# Shaping a nanobody against TonB

The target is the energy transducer TonB from Desulfovibrio sp., possibly just one domain of it.

Target sequence: MEAPDTTVGGGGLNDVYMGQVMLAVRPNWSFTSATRLNLVCVVRVKVNLQGEVEKVDVTQSSGNAQYDSSAANAIWRTSRAGAFPPPPSEQYTELDLVFTLNELMGR

Starting nanobody sequence: QVQLQESGGGLVQAGGSLRLSCAASGSSISNLDMGWYRQAPGKLRELVAAIDSDGITNYADSVKGRFTISRDNAKNTVYLQMNSLKAEDTAVYYCNALVERWYYPVLYWGQGTQVTVSS

Modelled complex:
Amino acid sequence: MEAPDTTVGGGGLNDVYMGQVMLAVRPNWSFTSATRLNLVCVVRVKVNLQGEVEKVDVTQSSGNAQYDSSAANAIWRTSRAGAFPPPPSEQYTELDLVFTLNELMGR
Amino acid sequence: QVQLQESGGGLVQAGGSLRLSCAASGSSISNLDMGWYRQAPGKLRELVAAIDSDGITNYADSVKGRFTISRDNAKNTVYLQMNSLKAEDTAVYYCNALVERWYYPVLYWGQGTQVTVSS
Repeated sequence: MEAPDTTVGGGGLNDVYMGQVMLAVRPNWSFTSATRLNLVCVVRVKVNLQGEVEKVDVTQSSGNAQYDSSAANAIWRTSRAGAFPPPPSEQYTELDLVFTLNELMGR
Repeated sequence: QVQLQESGGGLVQAGGSLRLSCAASGSSISNLDMGWYRQAPGKLRELVAAIDSDGITNYADSVKGRFTISRDNAKNTVYLQMNSLKAEDTAVYYCNALVERWYYPVLYWGQGTQVTVSS
């Protein structure tokens, strides 16, 4: 058995879908901070095949609770807006999404 | 793709020191943000220390003053110097690298190295 991808959010069709998810989530994500640090958290998302988010858990904290909450809230806002992309198959109904402050700030 | 291999873990007495290494292969780390995380049983994986490509560092409050992250880009390696170890530092320690791919970031992780601090 080939070991699964040890990266969060990588590999093949997963890369395309993951990119679509992050593009959809980004407009609903906001966080204000003077920090120069690249805060990074990982959020696990359970989503059904219709694109409705069912569960959101921060699984790797950035060390900043407000930042972690901002990422989780962005996912919920995207789902409520009907903008979360439907998974292409059941293999993509549990996702690990990486949120970095540099990505949010465009730097 | 970058592959990461941690080393330097082990059993150490409280108050002791340990130096972890994270050797990267497959790509240069010189432009990558790197970090050390740890996970104790039943807990979330938490940030210990991070170092960006410019050498700016960040530490969890629980390790400030005791741990030092550093990078040696010529050796493609990141280090975590751990001093004044406490029982609470017992965990599996993971190195990671943050890589930007297209529209989203990806974390590459090592396999982890166990650190056990006896009292």

The site combines a helical face around Asp15 and Met18, strands carrying Val40, Gln60 and Val98, and neighboring loops. Numbering runs sequentially along each chain, without an antibody scheme. Every structure and binding outcome here is a computed prediction, with no experiment behind it.

Swaps always alter the binder, whose recognition loops are CDR1, CDR2 and CDR3. Each mutant is built on the baseline, the best design so far, and compared with it.

## 1. D33T, Y103F, Y104S, P105F

Is this mutant predicted to bind worse than the baseline?

Result: Yes, much worse. No reliable pose emerges. In the baseline's CDR3, Tyr104 lies against the target's helix and hydrogen-bonds to its Asp15, while Pro105 rests on target Val98 and Thr100. Serine offers far less surface than tyrosine, but four simultaneous swaps obscure the cause.

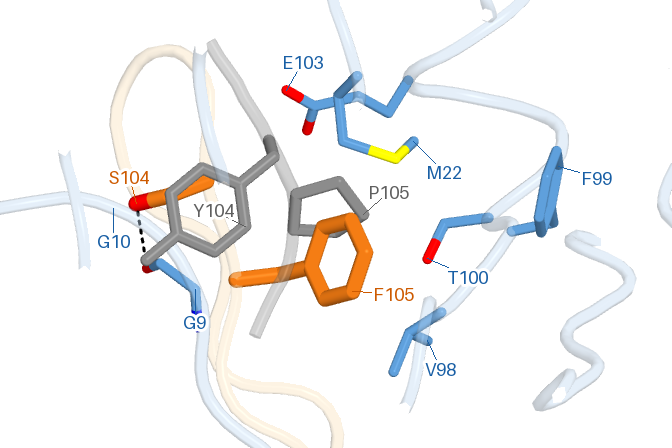
Y104S and P105F near target Met22, Val98 and Thr100, with old side chains gray, new ones orange and target residues blue. Only one of the repeated predictions is pictured each time, with dashes for its possible hydrogen bonds; the text counts only contacts that most of the models share.

## 2. D33S, Y103R, V106G, Y108N

True or false: these swaps would cost the binder some predicted binding.

Result: True, a great deal, and its placement becomes uncertain. The three original CDR3 residues only graze the target, whereas CDR1's Asp33 hydrogen-bonds to target Asn38. Disturbing that bond could matter, as could loosening the loop with glycine.

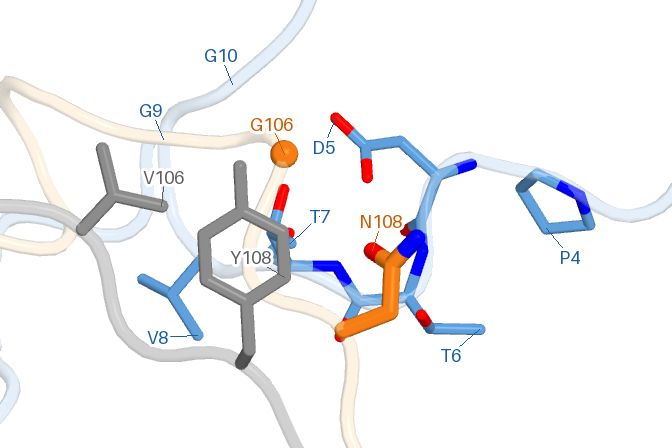
V106G and Y108N, overlaid on the baseline pose, near target Thr7, Val8 and Gly9.

## 3. L98W, Y103T

Does this mutant bind more tightly than the baseline in the model?

Result: No, predicted binding is far weaker, with no dependable pose. The binder's Leu98, in CDR3, sits against target Thr100. Tryptophan may be too bulky there, though Y103T could also contribute.

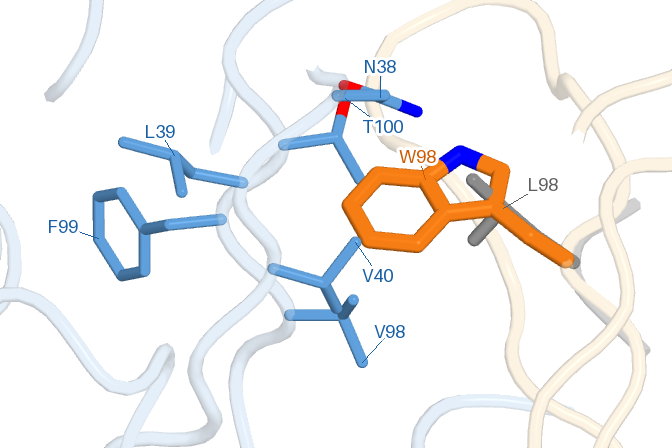
L98W, overlaid on the baseline pose, near target Val40, Val98 and Thr100.

## 4. L98F, Y104N, V106L, L107I

If we introduce these swaps, should we expect improvement?

Result: No, expect a steep decline. The model cannot settle on a complex. Three established CDR3 contacts change together: Leu98 on target Thr100, Tyr104 on the helix, and Leu107 on target Val40 and Val98. No single swap can be blamed.

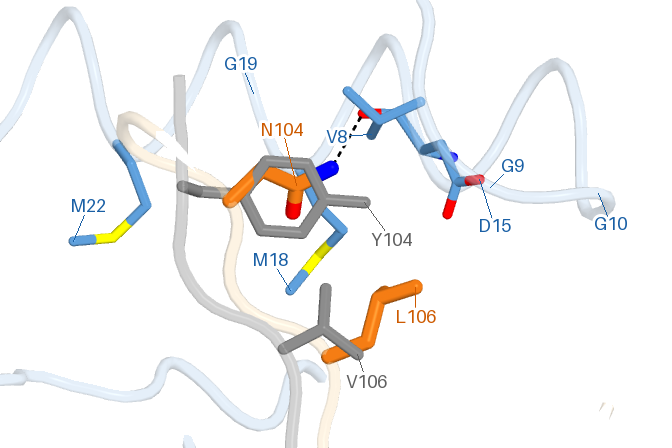
Y104N and V106L near target Gly9, Asp15 and Met18.

## 5. V106L, L107H

Is the effect of this pair on predicted affinity positive, negative or null?

Result: Strongly negative, leaving no trustworthy pose. Besides covering two target valines, the binder's Leu107 makes a backbone hydrogen bond with target Val8. A polar ring may fit that arrangement poorly, although V106L is not tested separately.

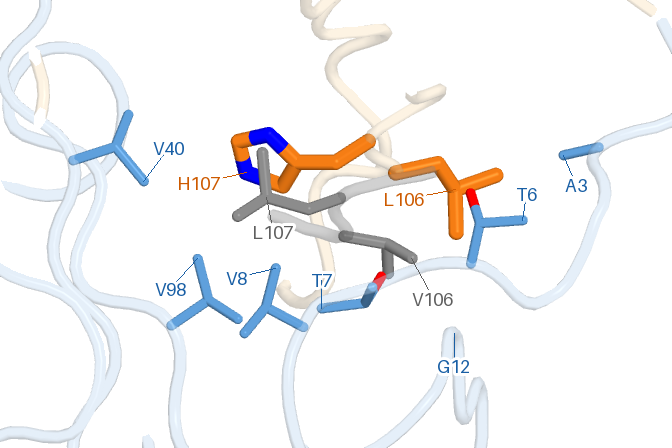
L107H and V106L near target Val8, Val40 and Val98.

## 6. D33R, Y103G, P105L, V106P

Is this mutant a poorer binder than the baseline, as modelled?

Result: Yes, far poorer, and no convincing pose is found. The binder's charge reverses beside target Asn38, while CDR3 gains a glycine and has its proline moved. Such changes can reshape a loop, plausibly displacing it from target Val98 and Thr100.

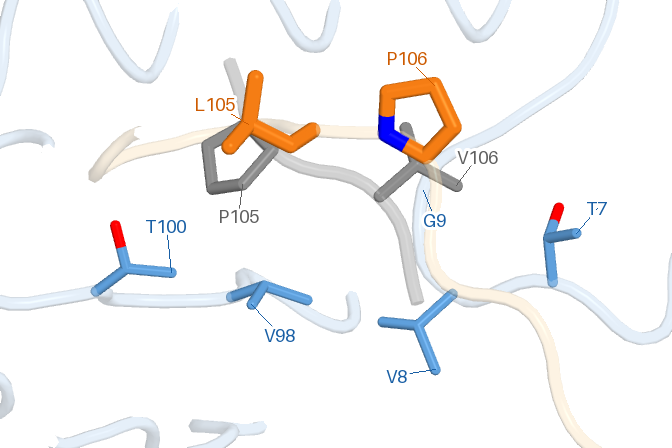
P105L and V106P, overlaid on the baseline pose, near target Val8, Val98 and Thr100.

## 7. D33R, T57A, Y104W, L107A

True or false: this combination would reduce predicted binding.

Result: True, sharply, and the complex is left undefined. Alanine removes most of the binder side chain covering target Val40 and Val98, and tryptophan enlarges the ring against the helix. Their effects cannot be separated from the CDR1 and CDR2 swaps.

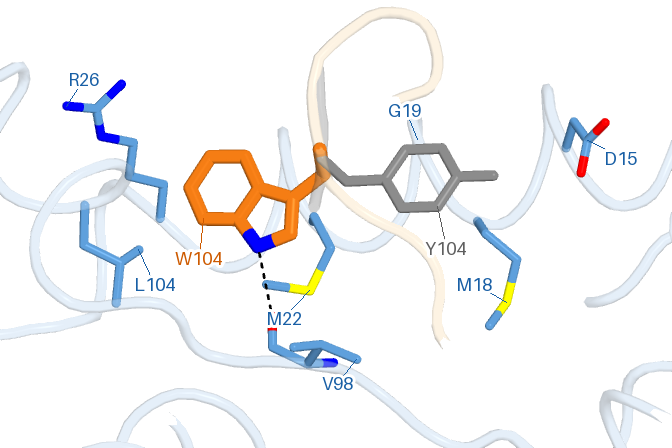
Y104W near target Asp15, Met18 and Met22.

## 8. Y104H

Does this mutant bind more tightly than the baseline in the model?

Result: Yes, predicted binding is tighter. Histidine keeps tyrosine's hydrogen bond to target Asp15 and its contact with Met18. It gives up packing on target Gly19 and Met22, but touches Gly10 and hydrogen-bonds to the Gly9 backbone. A compact ring with two polar nitrogens seems to suit this junction of loop and helix. Y104H joins the baseline.

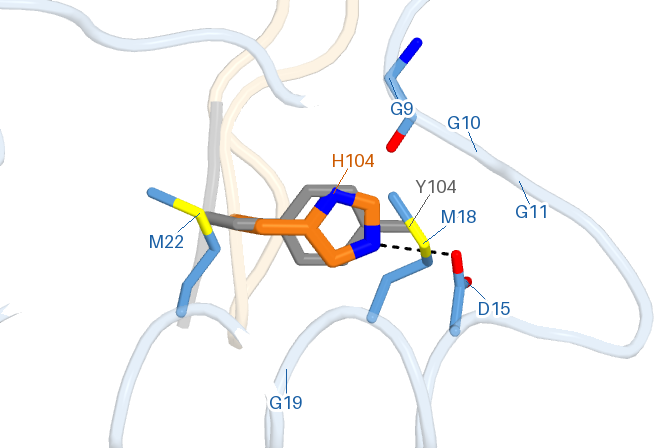
Y104H near target Gly9, Gly10, Asp15 and Met18.

## 9. L98F

If we introduce L98F, should we expect improvement?

Result: No, expect a large decline, with no credible pose. Phenylalanine is hydrophobic like the leucine that meets target Thr100, so its larger, rigid shape is the likely difficulty.

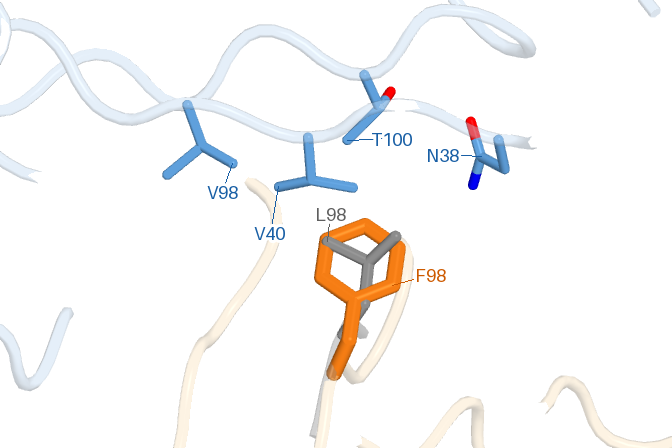
L98F near target Val40, Val98 and Thr100.

## 10. D33N

Is the effect of D33N on predicted affinity positive, negative or null?

Result: Negative, and the pose becomes uncertain. Asparagine keeps aspartate's size but replaces an accepting oxygen with a donor group and removes the charge. That may weaken the hydrogen bond to target Asn38.

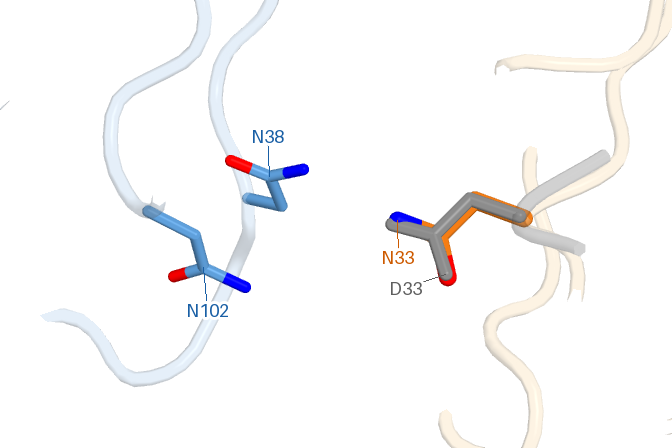
D33N near target Asn38 and Asn102.

## 11. I56K, L107W

Is this mutant expected to bind worse than the baseline?

Result: Yes, considerably worse, without a reliable placement. CDR2's Ile56 brushes target Arg36, so lysine could bring like charges together. Tryptophan could also crowd the target valines that leucine covers.

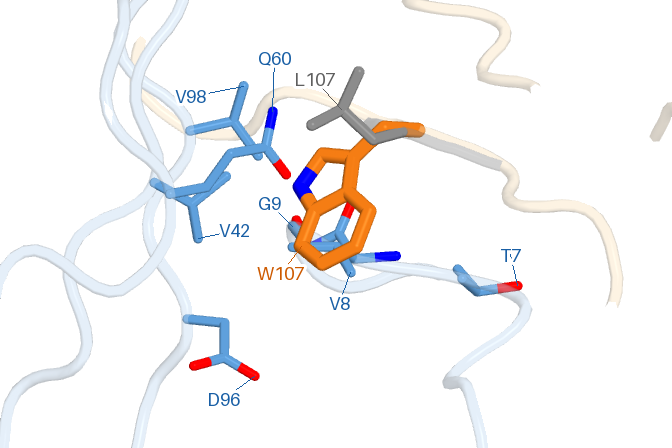
L107W, overlaid on the baseline pose, near target Val8, Gln60 and Val98.

## 12. D33F, L107Q

True or false: this pair would cost some predicted binding.

Result: True, binding is predicted to fall. The binder shifts, its Phe33 packing on target Asn38 and Val40 and its Gln107 hydrogen-bonding to target Gln60. However, the binder loses hydrogen bonds from His104 to target Asp15, and from its backbone to target Thr6 and Val8. The new contacts apparently do not compensate.

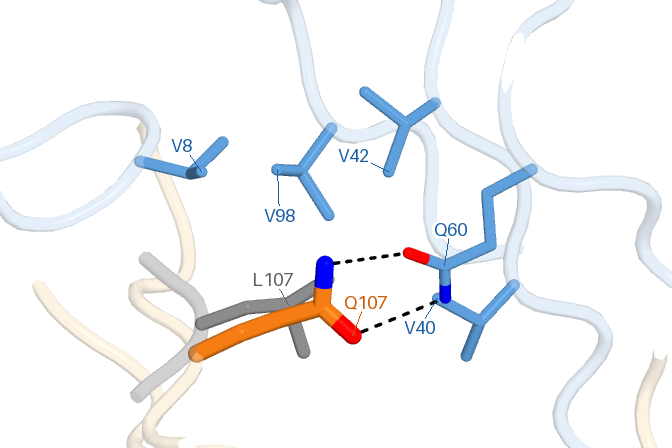
L107Q near target Val40, Gln60 and Val98.

## 13. D33F, Y103N, P105A, L107Q

Does this mutant bind more tightly than the baseline in the model?

Result: Yes, predicted binding is far tighter. The pose shifts, and binder Phe33 and Gln107 make the same contacts as in the previous mutant. This time His104 keeps its bond to target Asp15, though it loses the one to Gly9. Along the target's helix, binder Asn103 reaches Leu23 as well as Gly19, Arg101 packs on Asp15, and Trp102 meets Val16. On the strands, binder Ala105 retains Val98 but leaves Thr100, and Leu98 moves onto Val40.

Only Y103N and P105A distinguish this mutant from the previous one, so one or both make the difference, perhaps by letting CDR3 fit helix and strands together. All four swaps enter the baseline.

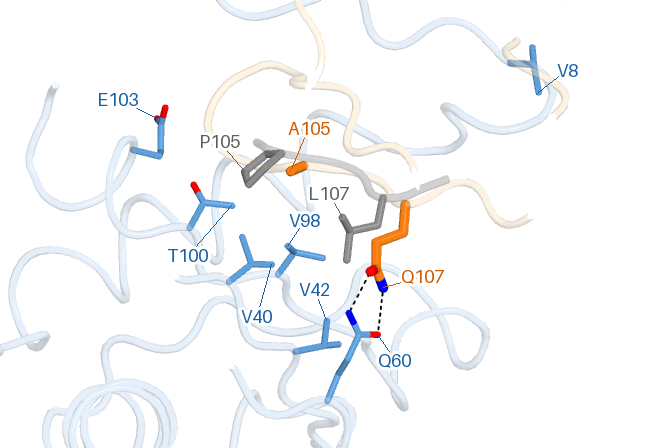
L107Q and P105A near target Gln60, Val98 and Thr100.

## 14. H104R

If we introduce H104R, should we expect improvement?

Result: No, expect a severe decline. Arginine might seem a natural partner for target Asp15, yet the pose shifts and histidine's contacts with Asp15 and Met18 give way to a backbone hydrogen bond to target Glu103. Binder Arg101 also loses its Asp15 salt bridge, and Trp102 leaves target Val16. The long side chain probably cannot fit where the ring does.

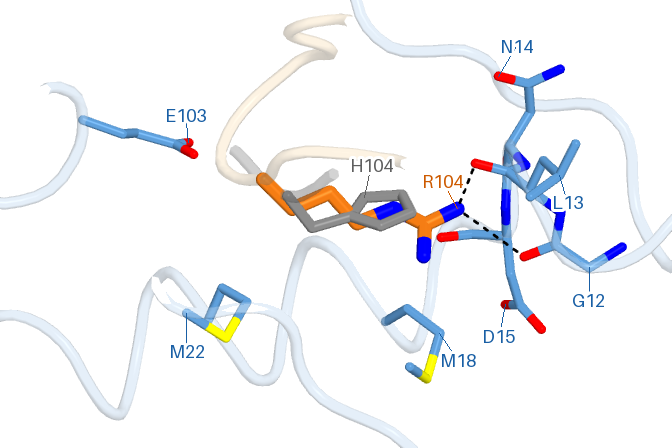
H104R near target Asp15, Met18 and Glu103.

## 15. F33P, N58K, N103Q, Q107N

Is the effect of these swaps on predicted affinity positive, negative or null?

Result: Heavily negative, with no clear pose. All four alter contacts, including CDR2's Asn58 on target Leu37. Proline removes CDR1's aromatic ring, and the shorter Asn107 may not reach target Gln60, but individual effects remain unresolved.

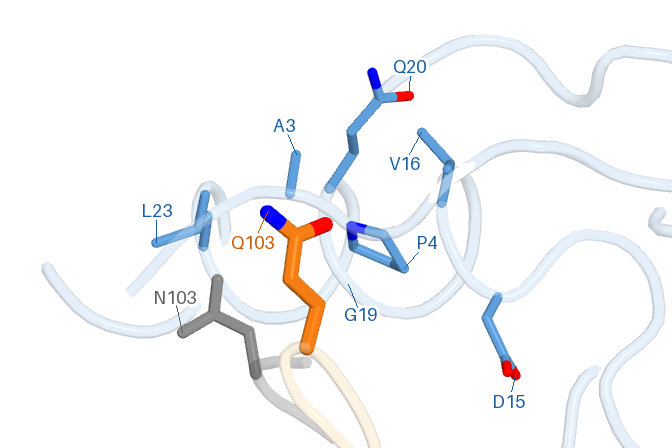
N103Q, overlaid on the baseline pose, near target Val16, Gly19 and Leu23.

## 16. F33N

Is this mutant predicted to bind worse than the baseline?

Result: Yes, much worse. Phenylalanine covers target Asn38 and Val40, whereas asparagine only skims Asn38. In this pose, broad nonpolar packing appears more valuable than a small polar group.

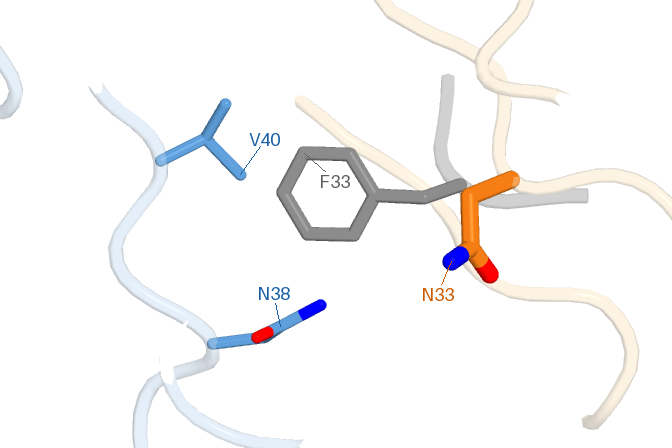
F33N near target Asn38 and Val40.

## 17. L98F

True or false: L98F would cost the current baseline some predicted binding.

Result: True, the loss is large and the pose indeterminate. The binder's Leu98 now rests on target Val40, yet phenylalanine fares as badly as before. Space seems limited in both arrangements.

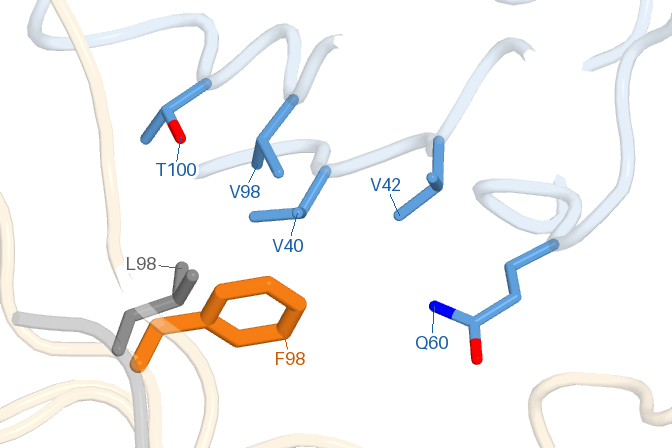
L98F near target Val40, Val42 and Val98.

## 18. L32K, T57M

Does this mutant bind more tightly than the baseline in the model?

Result: Yes, predicted binding is tighter. Binder position 32, in CDR1, has no steady target contact before or after, and position 57, in CDR2, still only brushes target Leu37, so their own contacts do not explain the gain. Elsewhere, binder Asp52, Ile56 and Leu98 gain packing on target Asn38, Arg36 and Val98 respectively, suggesting an indirect effect. Both swaps are kept.

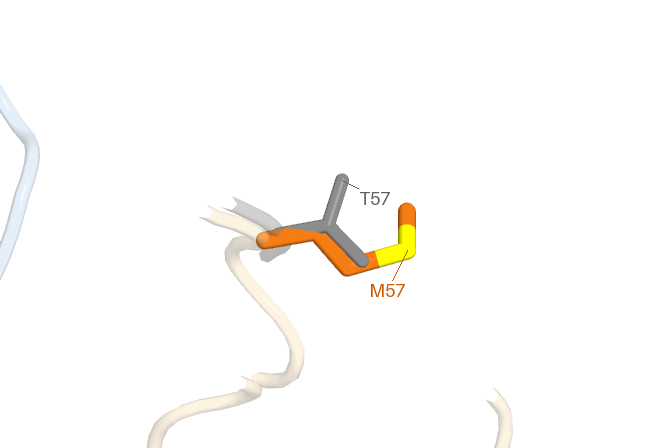
T57M, with no target residue close enough to be drawn.

## What this target wants

Mutant 18 is the best design overall, carrying L32K, D33F, T57M, Y103N, Y104H, P105A and L107Q. It is predicted to bind far better than the start, with a confidently modelled interface.

Final sequence: QVQLQESGGGLVQAGGSLRLSCAASGSSISNKFMGWYRQAPGKLRELVAAIDSDGIMNYADSVKGRFTISRDNAKNTVYLQMNSLKAEDTAVYYCNALVERWNHAVQYWGQGTQVTVSS

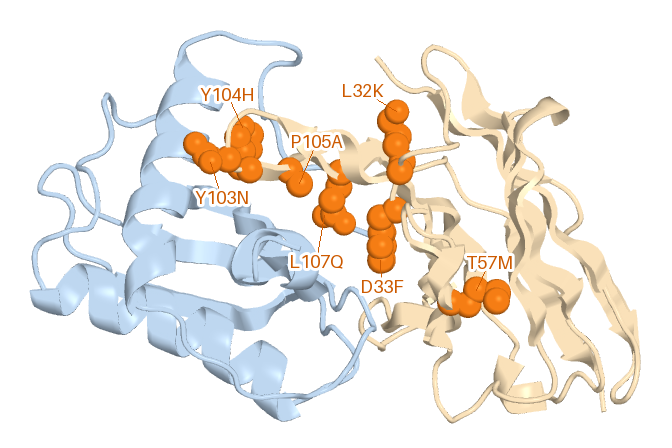
The final complex, with the target pale blue, the binder pale orange and side chains that differ from the start as orange spheres.

Against the target's helix, the predictions favor a compact hydrogen-bonding ring at binder position 104, meeting Asp15, Met18 and Met22. Binder Arg101 adds a salt bridge to Asp15, while Trp102 and Asn103 cover Gly19 and Leu23. Arg101 and Trp102 are never varied, so their necessity is untested.

Against the strands, the predictions favor nonpolar side chains of the right size: binder Phe33 on target Val40, Leu98 on Val40 and Val98, and Ala105 on Val98. Target Gln60 takes hydrogen bonds from binder Gln107 and framework Tyr37, with Trp109 packed alongside. CDR2 completes the interface along target Arg36 to Asn38.

The models argue against aromatic bulk at binder position 98, asparagine at 33 and arginine at 104. They also favor judging swaps in context, since Phe33 and Gln107 lower predicted binding as a pair, yet raise it greatly when Asn103 and Ala105 accompany them.